The binder covers a largely hydrophobic surface where a helical stretch of the target runs beside neighbouring loops and strands. The target is polyhydroxyalkanoic acid synthase from Hyphomicrobium, possibly just one domain of it, and the binder is a 93-residue minibinder. None of these binders has been made or tested, and all structures and binding effects are predictions.

Target sequence: MAAPLIVSIPHTLSREEAVRRLREGMHNLPQSNLVAVDPQPWSGDRMAFTVRALGQSVPGSLEVLDQAVRIEVMLPGLLQKLWEPLKTVLLGRTKALLEKK

Starting binder: SYIEDLRFIKSALEIILDVLENGDESERREDVRDARGKLRAMRRFLRRNPGAAREAEREDGGSEESASSLLSKIRSLFDRVDDKIEEILAAAS

Backbone model:
Amino acid sequence: MAAPLIVSIPHTLSREEAVRRLREGMHNLPQSNLVAVDPQPWSGDRMAFTVRALGQSVPGSLEVLDQAVRIEVMLPGLLQKLWEPLKTVLLGRTKALLEKK
Amino acid sequence: SYIEDLRFIKSALEIILDVLENGDESERREDVRDARGKLRAMRRFLRRNPGAAREAEREDGGSEESASSLLSKIRSLFDRVDDKIEEILAAAS
Repeated sequence: MAAPLIVSIPHTLSREEAVRRLREGMHNLPQSNLVAVDPQPWSGDRMAFTVRALGQSVPGSLEVLDQAVRIEVMLPGLLQKLWEPLKTVLLGRTKALLEKK
Repeated sequence: SYIEDLRFIKSALEIILDVLENGDESERREDVRDARGKLRAMRRFLRRNPGAAREAEREDGGSEESASSLLSKIRSLFDRVDDKIEEILAAAS
């Protein structure tokens, strides 16, 4: 089954401030070979990215909404079975960025 | 944090072991190959981050599980996954 991973992370910021923090935070993400995110240029409130996880590269997208950030990642093979731990990592990293001032 | 990375590794190994033990037999060969690649990636991460345990110990004041405890569990899980892979390959030969 090739279902996407979809996570929604609430935020209390303005949409513009959330975008600013995510742009800045992507620059400062910890460098790790375990789970890494390679962002592409933003298109408005949306950004495509590649997740490199456990030696595999998969596409994803991020959209900033008024009250939440929505993340979608397309997981193949065994990596699909690992979606719960991947979700935990992605949610934690994104939530931390949105809580900074 | 490094503790979060260790929790991820532990969870991934638990799921991989479950897939190898209980997964679809028609996918077993591919699952073994995929699991080996994932284990290599996780081992490489651990080798390249020798300070992870030290930093996690400094952050461990309110943590429910220490980096040492997680690493011990992770080592055990690696062994169990390796044993299962060997079992599968032996049965296929």

The binder's first helix lies along target Leu78, Lys81, Leu82 and Pro85 and reaches across to Leu34. Its second helix meets target Leu34, Leu54, Gln56, Leu78 and Leu79.

The first variant is A41V, in the second helix, where binder Ala41 rests against target Leu54. Carrying A41V, the binder is predicted to form a stronger interaction with the target than the starting design does. Valine keeps the same partner, and its extra methyl groups probably fill the space beside that leucine better. Although binder Ala12 eases away from target Leu82, this becomes the best design so far.

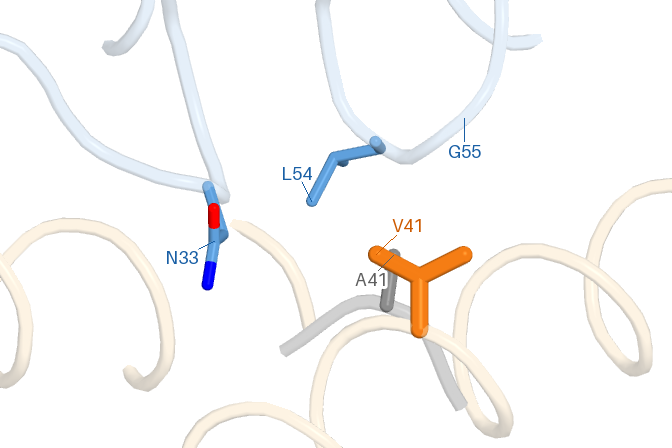
A41V near target Asn33, Leu54 and Gly55, with the old side chain in gray, the new one in orange and target residues in blue. Dashes in these pictures mark polar contacts in a single prediction; the text follows the consensus of the predictions, so the two can differ.

The next variant pairs I16T with V41I. Binder Ile16 touches target Leu78, and binder Val41 touches Leu54. The binder with these substitutions should bind far less avidly than the best design so far. Ile41 still meets Leu54, but Thr16 has no lasting partner, binder Val19 leaves Leu78, and the hydrogen bonds to the target's Leu78 backbone and Gln56 disappear. Crowding at position 41 or polarity at 16 could be responsible.

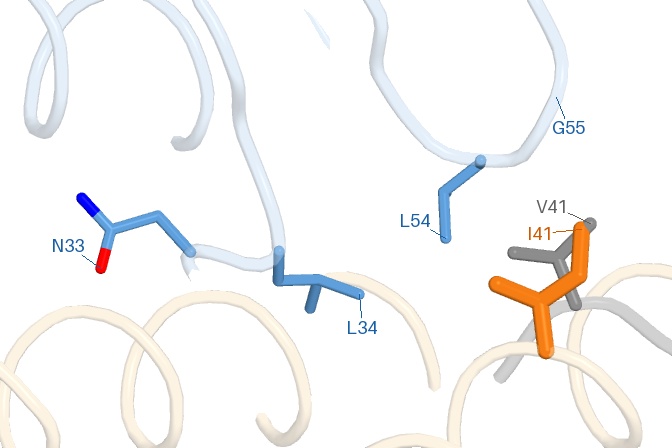
V41I near target Asn33, Leu34, Leu54 and Gly55.

S11A and A12L alter adjacent residues of the first helix, where Ser11 lies against target Pro85 and Ala12 only grazes target Leu54 and Leu82. Predicted binding worsens greatly. The binder cannot be placed reliably on the target, so there are no contacts to explain the loss or assign it to either substitution.

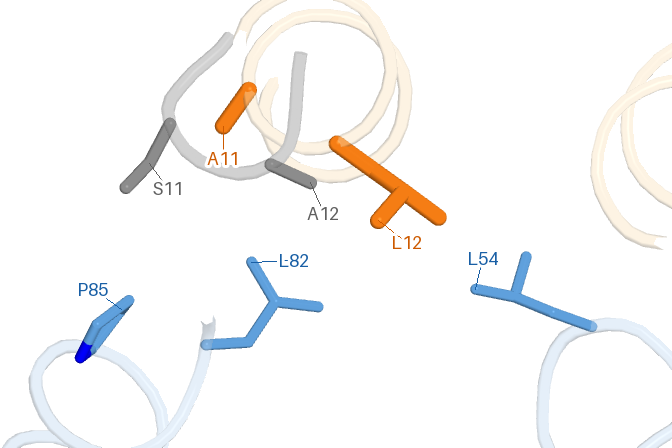
S11A and A12L with target Leu54, Leu82 and Pro85.

A12M lengthens that same alanine, while V19K replaces a valine touching target Leu78 and Lys81. I'd call this pair a heavy loser for predicted binding. Met12 reaches Leu54 and Leu82, but Lys19 finds no stable partner, and the binder shifts, giving up contacts along the target helix. Methionine may push the surfaces apart, or the new positive charge may sit poorly near Lys81.

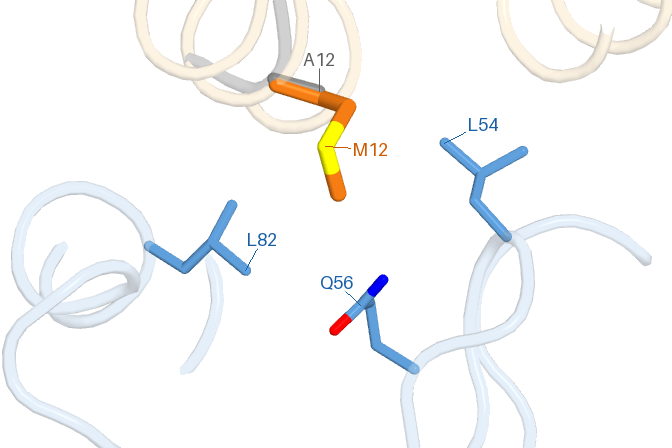
A12M with target Leu54, Gln56 and Leu82, the old binder laid onto the new pose.

F8L and D34L come together. Binder Phe8 nestles among target Leu34, Val35, Leu54, Pro85, Leu86 and Val89, while binder Asp34 touches target Leu78 and hydrogen-bonds to its backbone. In the prediction, this form of the binder grips the target much less tightly. Leu8 retains only Pro85 and Leu86, and the binder's new Leu34 touches Leu78 without the hydrogen bond. Losing the ring that spans the hydrophobic patch is a plausible cause, though the pairing leaves this unproven.

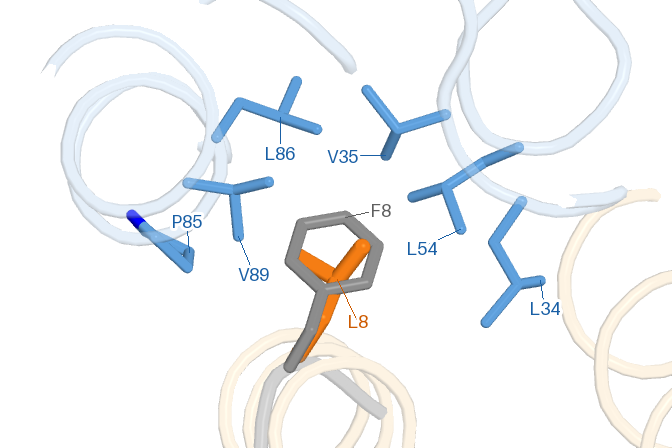
F8L with target Leu34, Val35, Leu54, Pro85, Leu86 and Val89.

E27K reverses the charge of a second-helix glutamate that just brushes target Lys81. Relative to the best design so far, it is predicted to give an equivalent binder. Lys27 makes no consistent contact, which suggests that this peripheral position contributes little. Val41 remains the only change carried forward.

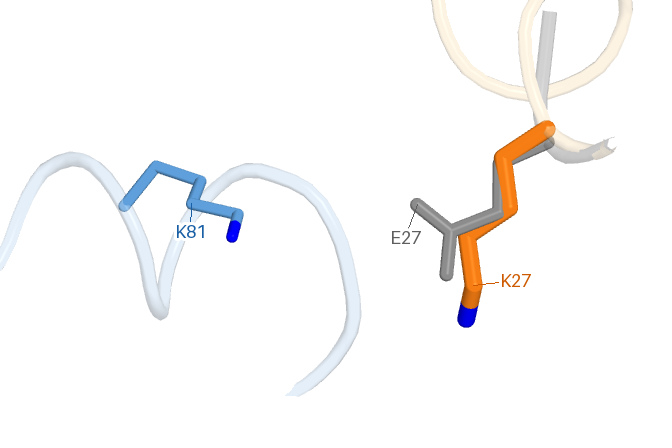
E27K with target Lys81.

V19A shortens the valine against target Leu78 and Lys81, and D31L replaces a second-helix aspartate at the fringe of Leu78. Carrying both, the binder forms a modelled interaction that about matches that of the best design so far. Ala19 keeps only Lys81, while Leu31 settles against Leu78. One hydrophobic contact may compensate for the other, and the pair is not kept.

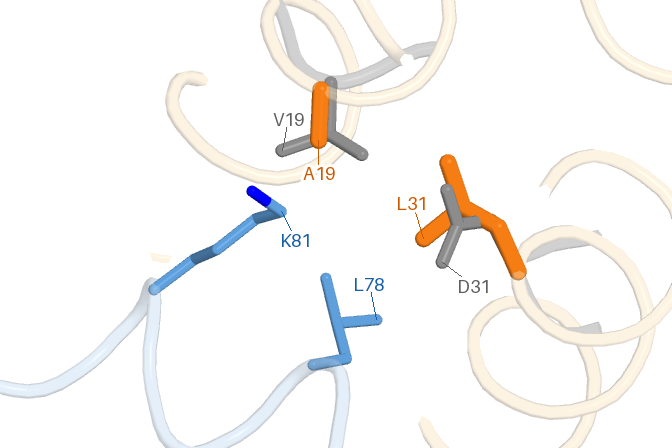
V19A and D31L with target Leu78 and Lys81.

I9W enlarges a first-helix residue touching target Leu34, and D34M replaces the aspartate bonded to the backbone of target Leu78. The binder with this pair should bind far less avidly than the best design so far. No dependable model of the complex emerges. Either bulky side chain might be hard to accommodate, but there are no contacts to confirm this.

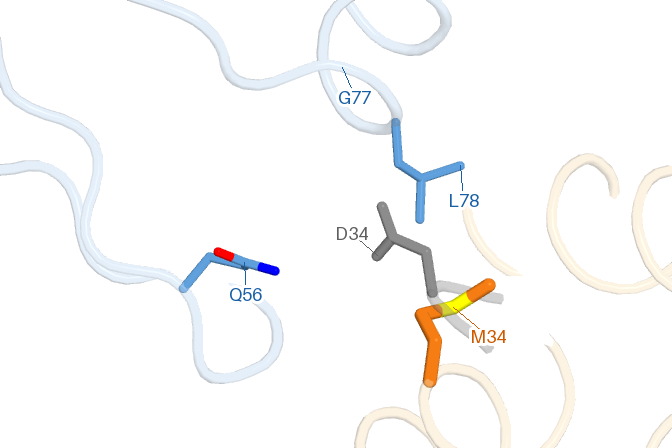
D34M with target Gln56, Gly77 and Leu78.

S11A now appears alone, removing the hydroxyl from the serine beside target Pro85. Predicted binding holds, and Ser11 stays. Alanine touches the same proline, so the hydroxyl seems dispensable. The earlier loss with S11A and A12L therefore probably involves the leucine, alone or in combination.

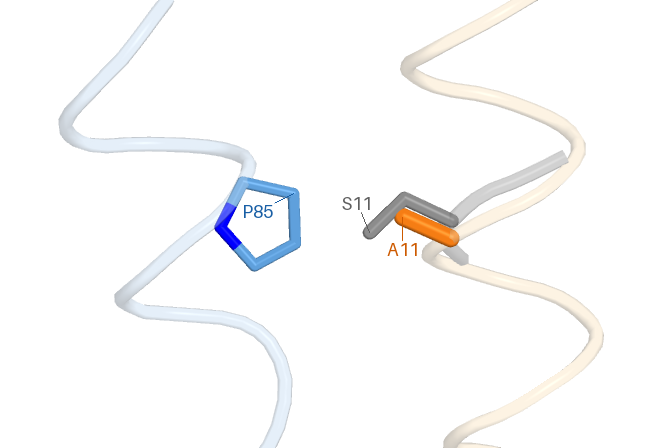
S11A with target Pro85.

D34A trims the binder aspartate that touches target Leu78 and accepts a hydrogen bond from its backbone. I'd call D34A neutral for predicted binding, and it is not adopted. Alanine keeps the contact without the bond. Losing that bond is thus unlikely to explain the setbacks with leucine or methionine here, which may reflect their bulk or the accompanying substitutions.

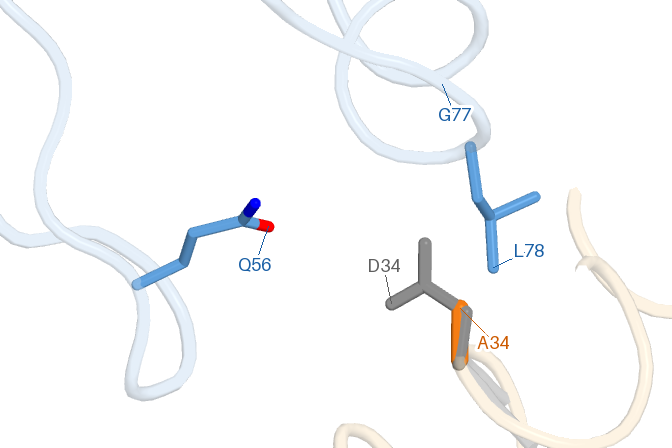
D34A with target Gln56, Gly77 and Leu78.

K38Y and F45V both lie in the second helix. Binder Lys38 stretches across target Leu54, Leu78, Leu79 and Leu82 and hydrogen-bonds to Gln56, while binder Phe45 touches target Leu34. This form of the binder is expected to grip the target about as tightly as the best design so far. Tyr38 preserves the leucine contacts and the bond, and Val45 meets Asn33 and Leu34, but target Leu78 loses binder Ile16 and its hydrogen bond to Asp34. Gains and losses may cancel, and neither substitution is kept.

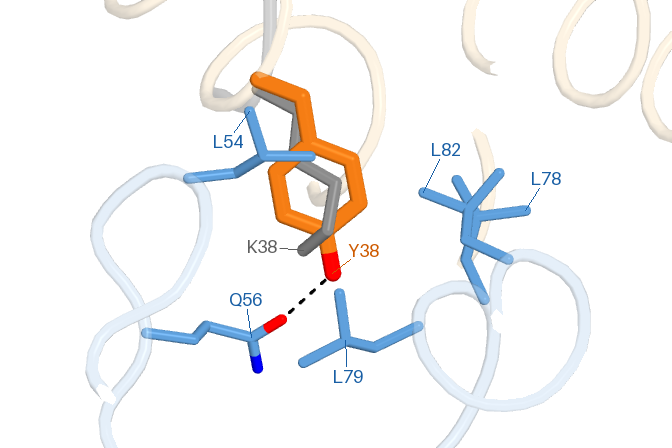
K38Y with target Leu54, Gln56, Leu78, Leu79 and Leu82.

A12S and M42Q put polar groups in place of the alanine near target Leu54 and Leu82 and a second-helix methionine against Leu54. Relative to the best design so far, they make a far poorer binder in the prediction. Ser12 touches Leu82, and Gln42 hydrogen-bonds to the Leu54 backbone. The binder shifts, gaining a salt bridge from its Asp5 to target Arg93, while Phe8 leaves target Leu34 and both Ile16 and Val19 leave Leu78. The new polar interactions apparently cannot repay the disturbed hydrophobic packing.

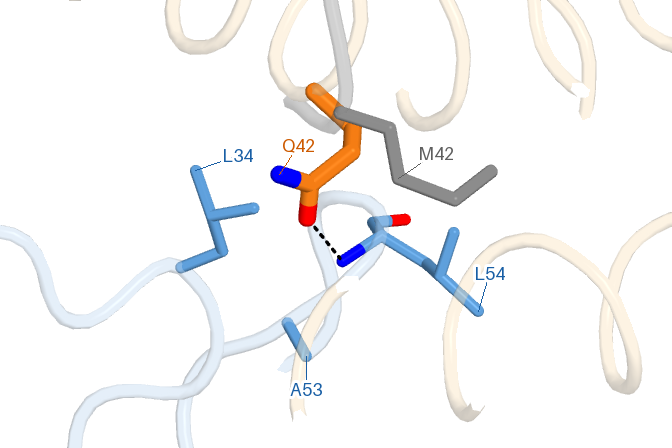
M42Q with target Leu34, Ala53 and Leu54, the old binder laid onto the new pose.

F45M exchanges the ring against target Leu34 for a flexible chain. Carrying it, the binder forms a predicted interaction on a par with that of the best design so far. Methionine keeps the contact, suggesting that this spot does not require an aromatic residue. Phe45 stays.

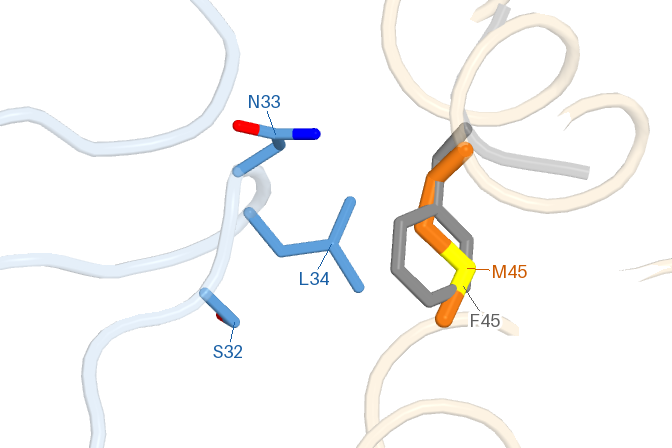
F45M with target Ser32, Asn33 and Leu34.

D5S changes a first-helix aspartate touching target Leu34, and K38F replaces the lysine that crosses the target's leucines to bond with Gln56. The binder with both should bind more avidly than the best design so far. Ser5 hardly reaches Leu34, whereas Phe38 lies against Leu54, Gln56, Leu78, Leu79 and Leu82 without a hydrogen bond. Binder Ala12 regains Leu82 as Ile16 leaves Leu78. An uncharged ring plausibly suits this leucine cluster better than lysine, although D5S may also contribute. Both substitutions are carried forward with Val41.

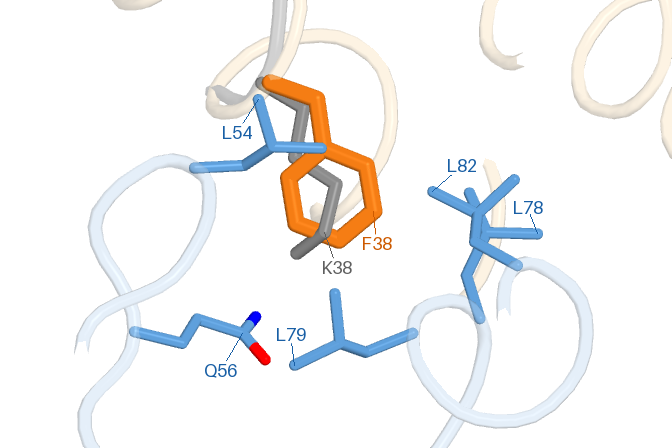
K38F with target Leu54, Gln56, Leu78, Leu79 and Leu82.

A12L is now tried alone on this background, where Ala12 touches target Leu82. Predicted binding holds. Leu12 reaches Leu54, Leu82 and Pro85, and binder Asp31 gains a salt bridge to target Lys81, but binder Phe8 and Met42 lose Leu54. The leucine seems to displace its neighbours' contacts as it adds its own, and it is not kept. The contrast with its earlier pairing suggests that its fit depends on the surrounding binder residues.

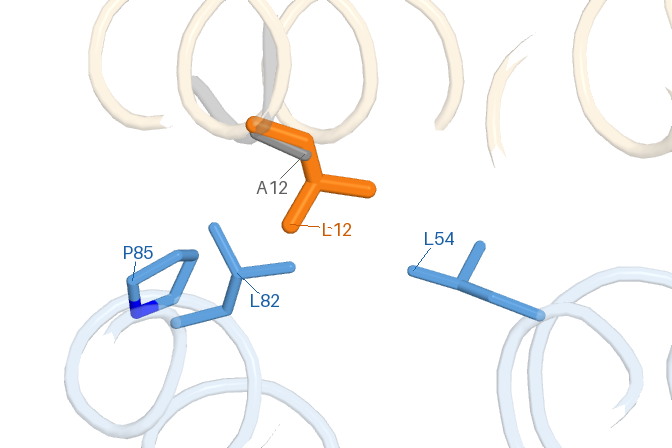
A12L with target Leu54, Leu82 and Pro85.

F38L replaces the ring that covers target Leu54, Gln56, Leu78, Leu79 and Leu82. I'd call F38L a loser for predicted binding. Leucine reaches only Leu54 and Leu78, so hydrophobicity alone appears insufficient. Lysine, tyrosine and phenylalanine all extend to Leu79 and Leu82, and that reach probably matters. Phe38 stays.

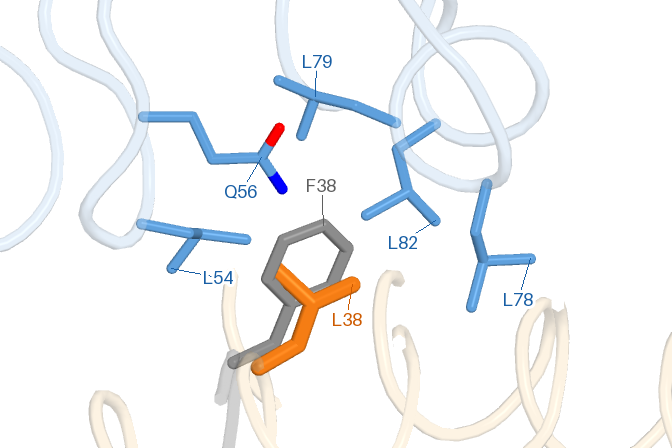
F38L with target Leu54, Gln56, Leu78, Leu79 and Leu82.

S26A changes a second-helix serine with no regular target contact. The S26A form is predicted to grip the target about as tightly as the best design so far. Alanine also stays clear of the target, which likely explains the indifference, and it is not adopted.

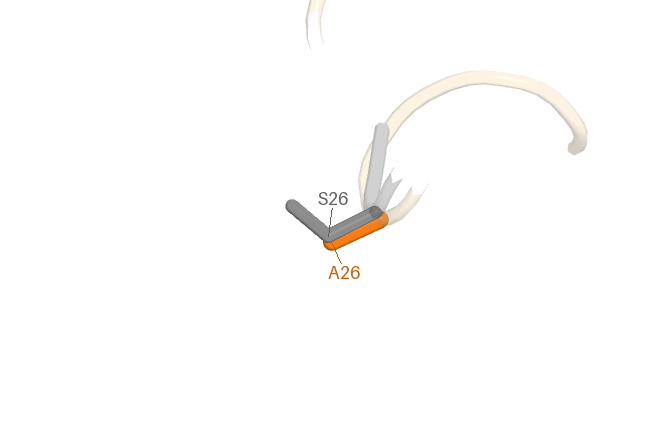
S26A, with no target residue close enough to be drawn.

A12L returns with I15T. Binder Ala12 touches target Leu82, and Ile15, a turn along the helix, touches Lys81, Leu82 and Pro85. Relative to the best design so far, the pair gives an equivalent binder in the prediction. Thr15 keeps only Leu82, while Leu12 again takes over Leu54 from Phe8 and Met42 and also reaches Leu82 and Pro85. Since A12L alone is neutral too, threonine appears to cost little, at least beside this leucine. Neither is kept.

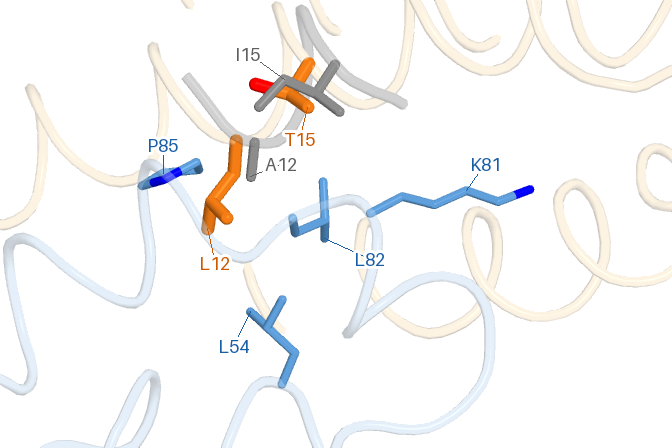
A12L and I15T with target Leu54, Lys81, Leu82 and Pro85.

The best design overall carries D5S, K38F and A41V, and is predicted to bind far better than the starting design. Its interface is modelled with confidence and includes a salt bridge between binder Glu27 and target Lys81.

Final binder: SYIESLRFIKSALEIILDVLENGDESERREDVRDARGFLRVMRRFLRRNPGAAREAEREDGGSEESASSLLSKIRSLFDRVDDKIEEILAAAS

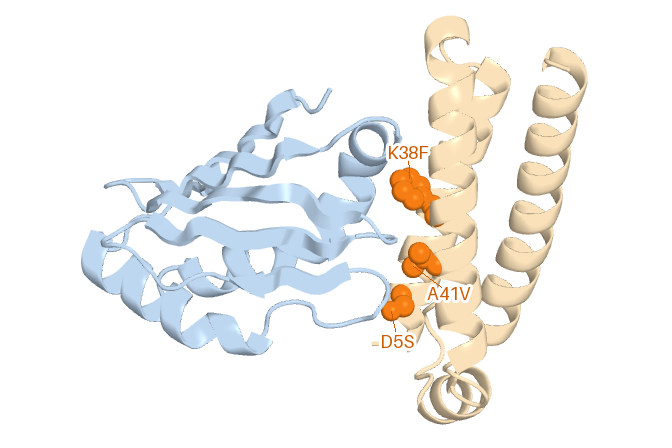
The final complex, with the target in pale blue, the binder in pale orange and side chains that differ from the start as orange spheres.

The predictions favor a binder that covers this target's hydrophobic surface with side chains of well-matched size. Phenylalanine at binder position 8 spans the patch from target Leu34 and Val35 to Pro85, Leu86 and Val89, while phenylalanine at 38 bridges Leu54 and the helical leucines 78, 79 and 82. Valine at binder position 41 is favored over alanine against target Leu54. Binder Ile9, Ala12, Ile15, Val19, Met42 and Phe45 supply the surrounding nonpolar contacts, with some latitude at 12, 15, 19 and 45. The hydroxyl at binder position 11, the negative charge at 27 and the hydrogen bond from 34 each appear dispensable where tested.

The predictions argue most directly against shortening binder Phe38 to leucine. Evidence from paired substitutions also counsels caution about shrinking Phe8, adding bulk at binder positions 9, 12 or 34, going beyond valine at 41, or placing polar or charged groups at 12, 16, 19 or 42. They favor extra hydrophobic contact where it leaves the neighbouring packing in place.